# Nanobody design against a Chloroflexota carboxypeptidase regulatory-like domain-containing protein

Target sequence: MYSIQENGGCRGMHEIFVSVVDAAGNPIDGVAVQDTFQAVPPLISGSKGPGKLEFDLWKNGFSLHVVNKADGSPATSETTAKLSSVDTDIPDEWLAQGGYCADVADCATRKSINQLCLGHYSYEVVFQRTY

Starting nanobody, numbered sequentially: QVQLQESGGGLVQAGGSLRLSCAASAAVSDFNIYGWYRQAPGKERAAAAAAIGNGYQNAADSVKGRFTISRDNAKNTVYLQMNSLKPEDTAVYYCAADLYGSTGELYWGQGTQVTVSS

A model of the two together, with the target as the first chain:
Amino acid sequence: MYSIQENGGCRGMHEIFVSVVDAAGNPIDGVAVQDTFQAVPPLISGSKGPGKLEFDLWKNGFSLHVVNKADGSPATSETTAKLSSVDTDIPDEWLAQGGYCADVADCATRKSINQLCLGHYSYEVVFQRTY
Amino acid sequence: QVQLQESGGGLVQAGGSLRLSCAASAAVSDFNIYGWYRQAPGKERAAAAAAIGNGYQNAADSVKGRFTISRDNAKNTVYLQMNSLKPEDTAVYYCAADLYGSTGELYWGQGTQVTVSS
């Protein structure tokens, strides 16, 4: 998860920035990535620069996985944790590490009284081909 | 823990319509993602239509324009309106949801059979 500073503050970005790379770290274009519920269409690596794609987070959260290789054939990958722009979806450990609150106990308190940043959380995900 | 119960399945002739209902034990306004998933004989379960709590919805290409998902917060129910049904739509239909504040665990109904005869 991006820190509050990396994300541009409490009214910053609300995106999942995805990179698809080979074992050497070189970008791979044409790979399809989708949320596990298929609530949005698959997005294709390369659409936002070499190996890159972006999911918008509009008051929601996604778990992501690879669904197709660059040649269009089916693929599998590990599935990400739920990546959400809704503060109640975000583990207190992630919020504290990102500087949104002082510690886990402060995060839990701020959630209960609506004292966290609203709807503006971003993530970076890397899918790396290991073969 | 959330319980989901489907109803409204049955036998229908090709070209007909059905409305499936999914009654929820939790407020449907708390759904982050919800949808209808189907499994035809010998096939893997796949999404038919899904929606995000922000109002965006998506349908599989094979049902686009024929299937519409909706919800009724007052009745705590999610609907699937299925029009212009084809024999290929024959499947067990499952309601599923993910709630805001959950760790990403998806809740499933037990399924309702839809059979479309030619």

All structures and outcomes here are predicted by computation, and none has been checked by experiment.

## The CDR loops around target F37 and K82

What do A50->I in the binder's CDR2 and Y100->D in CDR3 do? They are predicted to weaken binding greatly. I50 still rests on target A39, but D100 loses tyrosine's contact with target V86 and hydrogen bond to the K59 backbone. It only grazes target D89, whose like charge may repel it.

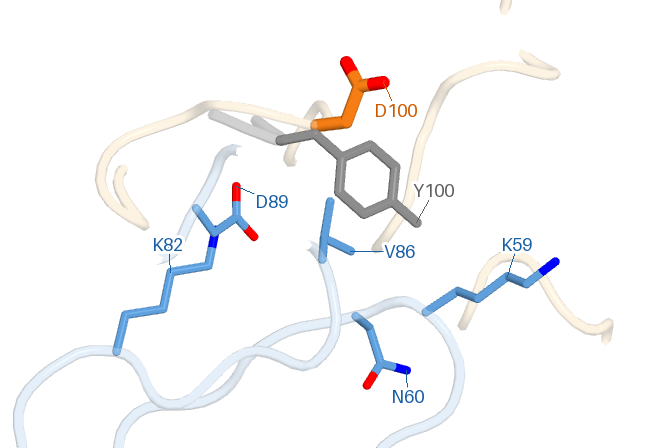
Y100->D near target K59, V86 and D89, with the old side chain gray, the new one orange and target residues blue. The close-ups each come from a single predicted structure, whose polar contacts are dashed; the discussion ignores those that don't recur across predictions.

How do S102->G and G104->F in CDR3 fare? Predicted affinity hardly moves, and the start remains the incumbent. G102 gains a backbone hydrogen bond to target K82, and F104 lies against target F37, S63 and K82. Binder D98 loses contact with target F37, however, so the gains may be offset.

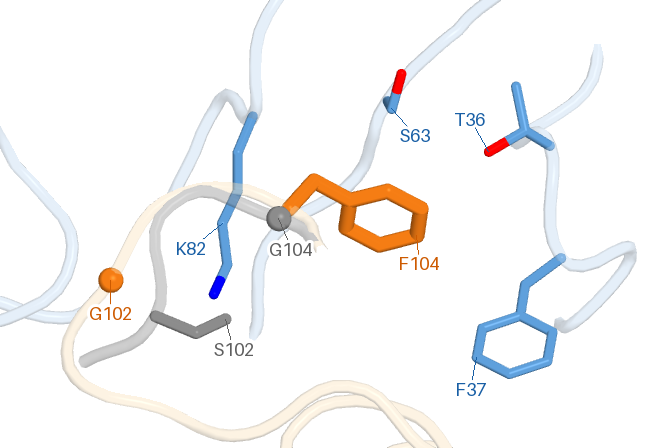
G104->F and S102->G with target F37, S63 and K82.

What about I33->N in CDR1 with Y56->F in CDR2? This candidate underperforms badly in silico. N33 keeps target F37 and bonds to the G61 backbone, but gives up isoleucine's nonpolar contacts with A39 and F62. F56 shifts from target V40 to W58. Either mutation could be responsible.

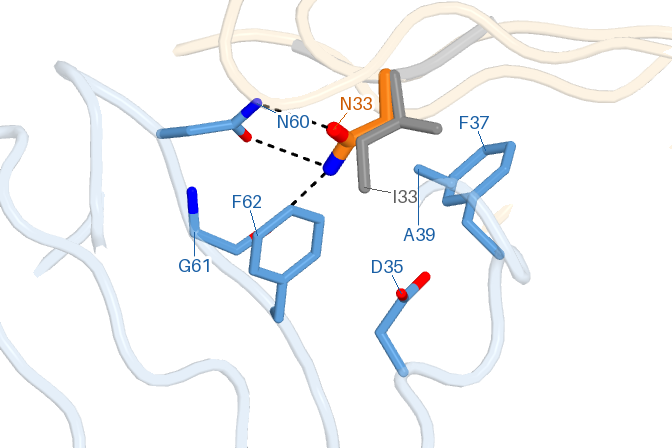
I33->N with target F37, A39, G61 and F62.

Does S102->T matter by itself? The calculation is essentially indifferent, so it is not kept. Serine only brushes target K82 and D89, while threonine makes a backbone hydrogen bond to K82, evidently without much benefit.

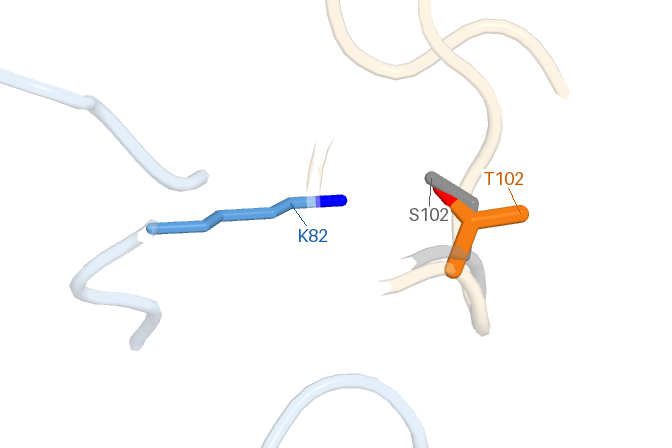
S102->T beside target K82.

And if S102->T comes with Y56->K? The pair is predicted to strengthen binding and becomes the incumbent. T102 again bonds to target K82, while K56 trades packing on target V40 for a glancing contact with A39, which binder N58 now also meets. Since S102->T alone is neutral, lysine probably helps, alone or in combination, though the contacts do not show how.

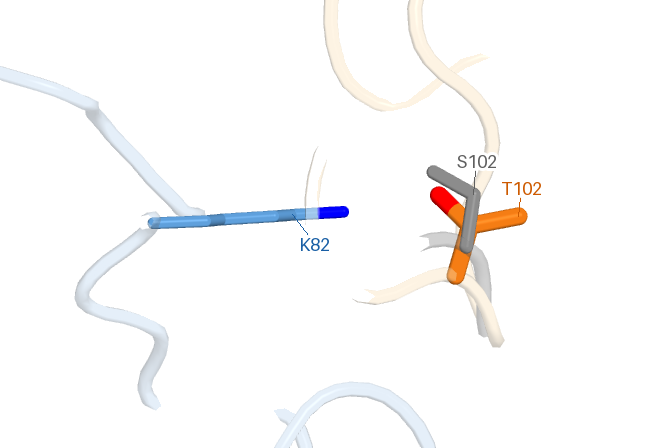
S102->T, here paired with Y56->K, beside target K82.

## CDR2 and the target's F37 to P41 loop

What happens with A51->I and N58->F in CDR2? Predicted affinity falls sharply. Position 51 goes from grazing target A39 to having no stable contact. Binder N58 lies along target A39, V40 and P41 and hydrogen bonds to the Q38 backbone. Phenylalanine covers much of that stretch, but its ring cannot supply the bond.

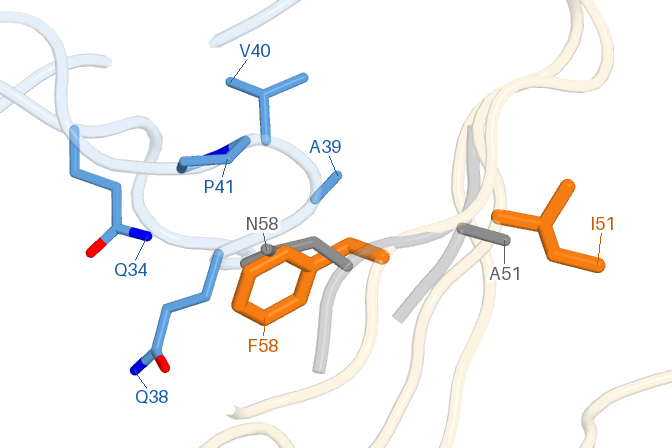
N58->F and A51->I with target Q38, A39, V40 and P41.

How does N58->Y do alongside L99->D in CDR3? The calculation strongly disfavors them. Y58 spans target Q38 to P41, again without the hydrogen bond. D99 retains leucine's backbone bond to target K82, so the contacts point toward position 58, although the added charge may also cost something.

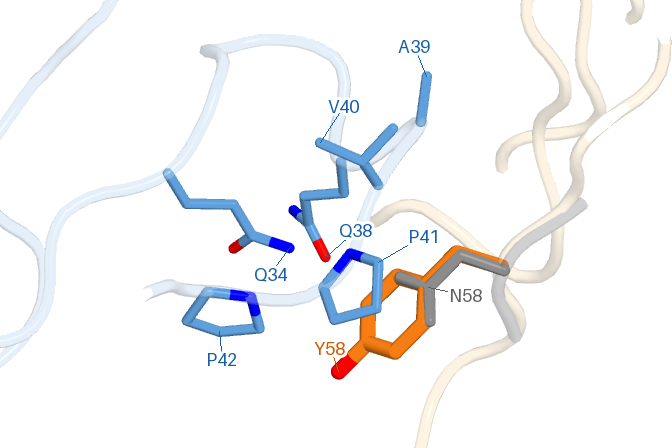
N58->Y along target Q38 to P41.

What does trimming CDR2 with I52->V achieve? Predicted binding stays about level, and the incumbent stands. Valine keeps isoleucine's contacts with target N60 and F62 and adds A39, while binder K56 forms a salt bridge with target D56. Isoleucine's extra carbon seems dispensable.

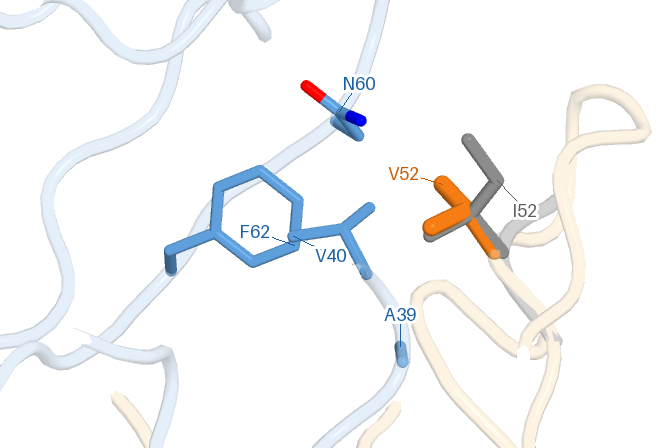
I52->V with target A39, N60 and F62.

What follows from A96->V and G104->D in CDR3? The candidate underperforms in silico. V96 reaches target F37, where alanine has no lasting contact. D104 loses glycine's faint touch on target K82 and finds no partner. Crowding or lost loop flexibility could be the cause.

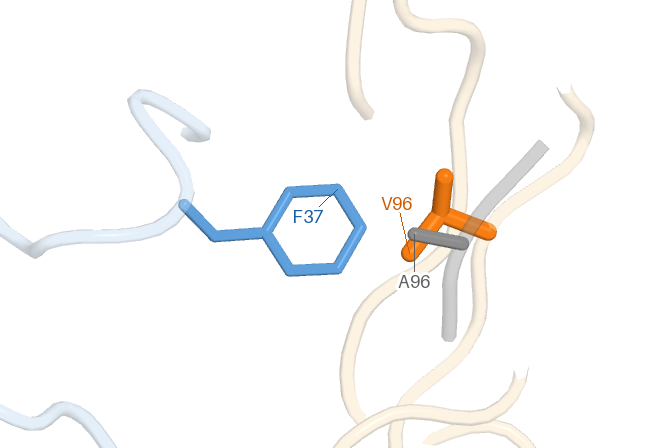
A96->V next to target F37.

How about I52->T? Predicted affinity rises, making this the incumbent. Threonine still sits on target N60 and F62, and nearby binder N54 gains hydrogen bonds to target N60 and the W58 backbone. Since the similarly sized valine is neutral, the hydroxyl probably suits this partly polar site.

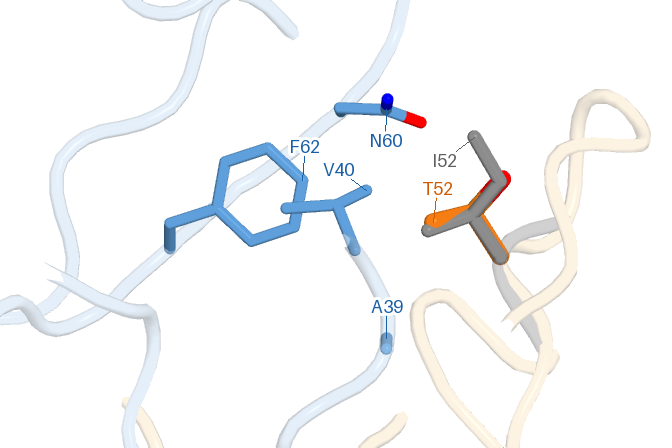
I52->T with target N60 and F62.

## CDR1 and CDR3 near target G61 and K82

What comes of A96->V with D98->Y in CDR3? Binding is predicted to weaken markedly. Both new side chains rest on target F37, but tyrosine forfeits aspartate's salt bridge with target K82, and binder N32 leaves target G61. The lost charge pair is a plausible cause, though V96 appears in both this setback and an earlier one.

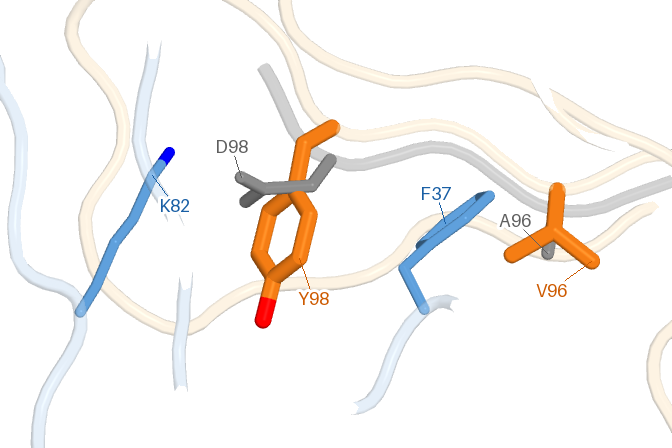
D98->Y and A96->V with target F37 and K82.

What is the effect of N32->Q and I33->Y in CDR1? They are heavily disfavored by the calculation. Q32 swaps its hydrogen bond to the target G61 backbone for bonds to K82 and D89. Y33 keeps target F37, A39 and F62 and bonds to G61 itself. Binder T52 loses target N60 and F62, suggesting that the added bulk displaces CDR2.

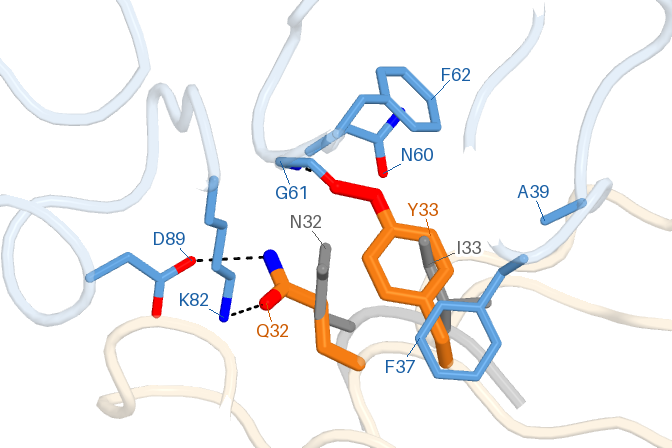
I33->Y and N32->Q with target F37, G61, F62, K82 and D89.

How do Y100->S and T102->S in CDR3 compare with the incumbent? Predicted affinity drops. S100 reaches neither target V86 nor the K59 backbone, and S102 loses the backbone bond to target K82. Given the earlier neutral swap at 102, the missing tyrosine is the likelier cause.

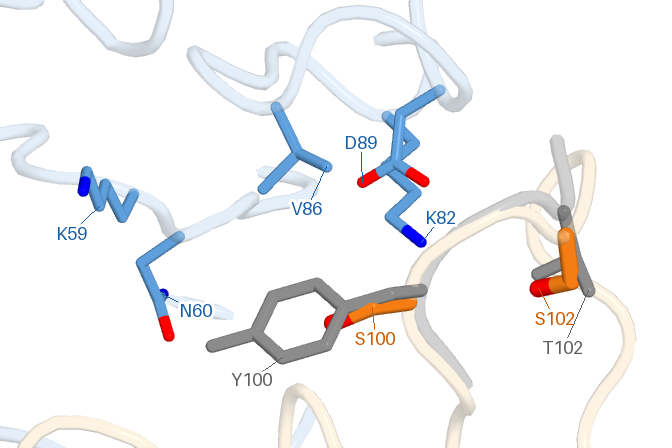
Y100->S and T102->S with target K59, K82, V86 and D89.

What of N32->W in CDR1 with N58->Q in CDR2? This candidate falls far behind in silico. The asparagines they replace bond to the backbones of target G61 and Q38, respectively. The model cannot place the mutant reliably, so its contacts offer no explanation.

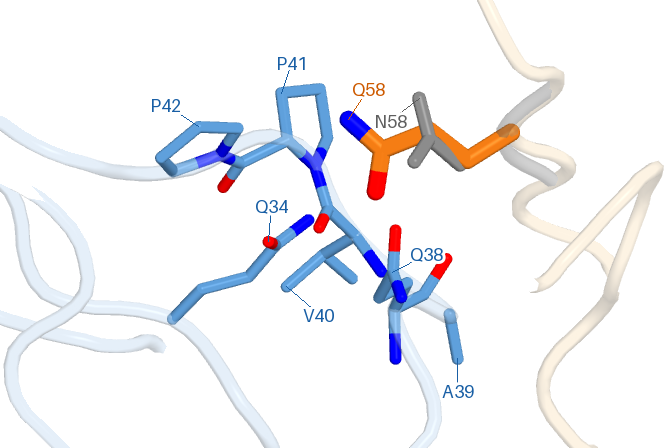
N58->Q laid onto the incumbent's pose, near target Q38 to P41.

## CDR2 beside target D56 to N60

Where do A50->Y and K56->R in CDR2 lead? To much weaker predicted binding. Y50 touches target A39, as alanine does. R56 exchanges lysine's contact with target V40 and salt bridge with D56 for hydrogen bonds to target N60 and the D56 backbone. Binder N58 loses its bond to target Q38, perhaps pushed aside by the larger residues.

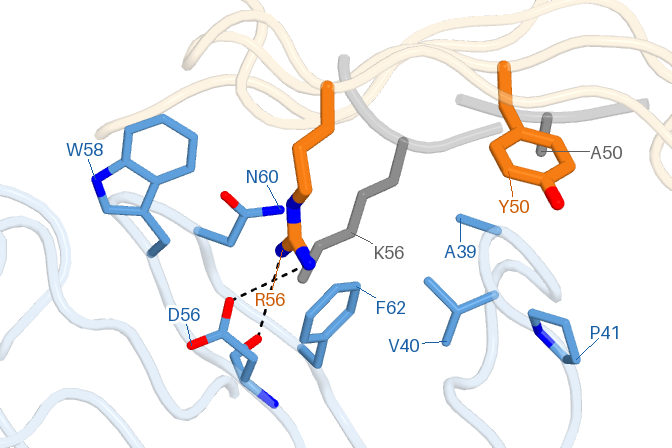
K56->R and A50->Y with target A39, V40, D56 and N60.

What do N54->M and N58->I bring to CDR2? The calculation disfavors them by a wide margin. M54 leans on target K59 and I58 on target A39 and P41, but the hydrogen bonds to target W58, N60 and Q38 disappear. Nonpolar contact seems a poor substitute here.

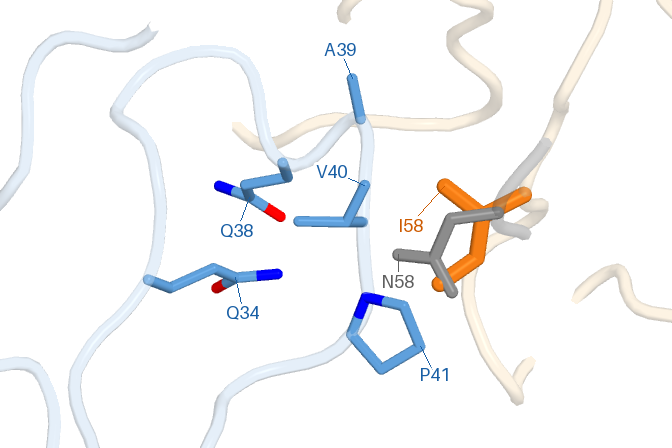
N58->I with target Q38, A39 and P41.

What happens when I33->A in CDR1 accompanies K56->Y in CDR2? The candidate outperforms the incumbent in silico and replaces it. A33 keeps target F37 while releasing A39 and F62. Y56 retains contact with target V40 and replaces the salt bridge to target D56 with a hydrogen bond. Neither mutation is isolated, so neither can claim the gain.

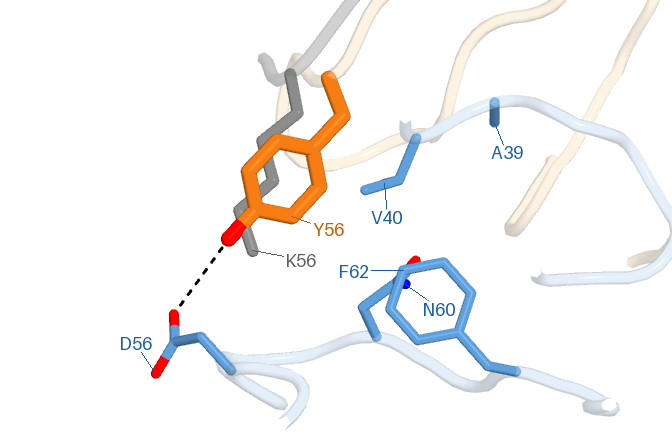
K56->Y with target V40 and D56.

## The whole interface

The best design carries I33->A, I52->T and S102->T, with position 56 back to tyrosine. It far outperforms the start in silico, and its interface is modelled with confidence.

Final sequence: QVQLQESGGGLVQAGGSLRLSCAASAAVSDFNAYGWYRQAPGKERAAAAAATGNGYQNAADSVKGRFTISRDNAKNTVYLQMNSLKPEDTAVYYCAADLYGTTGELYWGQGTQVTVSS

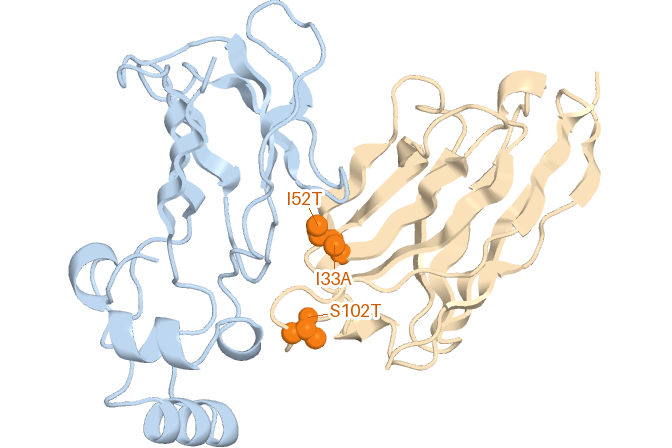
The final complex, with the target pale blue, the binder pale orange and side chains that differ from the start as orange spheres.

What does this target want from a binder? The predictions favor nonpolar cover over its exposed loops, combined with hydrogen bonds to their backbone. Target F37 is surrounded by binder A33, D98, L106 and framework Y37. Binder N32, N54 and N58 bond to the backbones of target G61, W58 and Q38, and every candidate replacing one fares much worse, though always with a second mutation.

In CDR3, the predictions favor acidic D98 opposite target K82 and aromatic Y100 reaching target K59 and V86. In CDR2, they favor small, polar threonine at 52, the one gain from a lone mutation. Binder 56 accommodates tyrosine or lysine, either able to engage target V40 and D56.

The calculation suggests keeping binder 50 and 96 small, and avoiding asparagine or tyrosine at 33, where alanine serves in the best design, although these hints come from paired mutations. Above all, it disfavors trading an established hydrogen bond or salt bridge for mere bulk.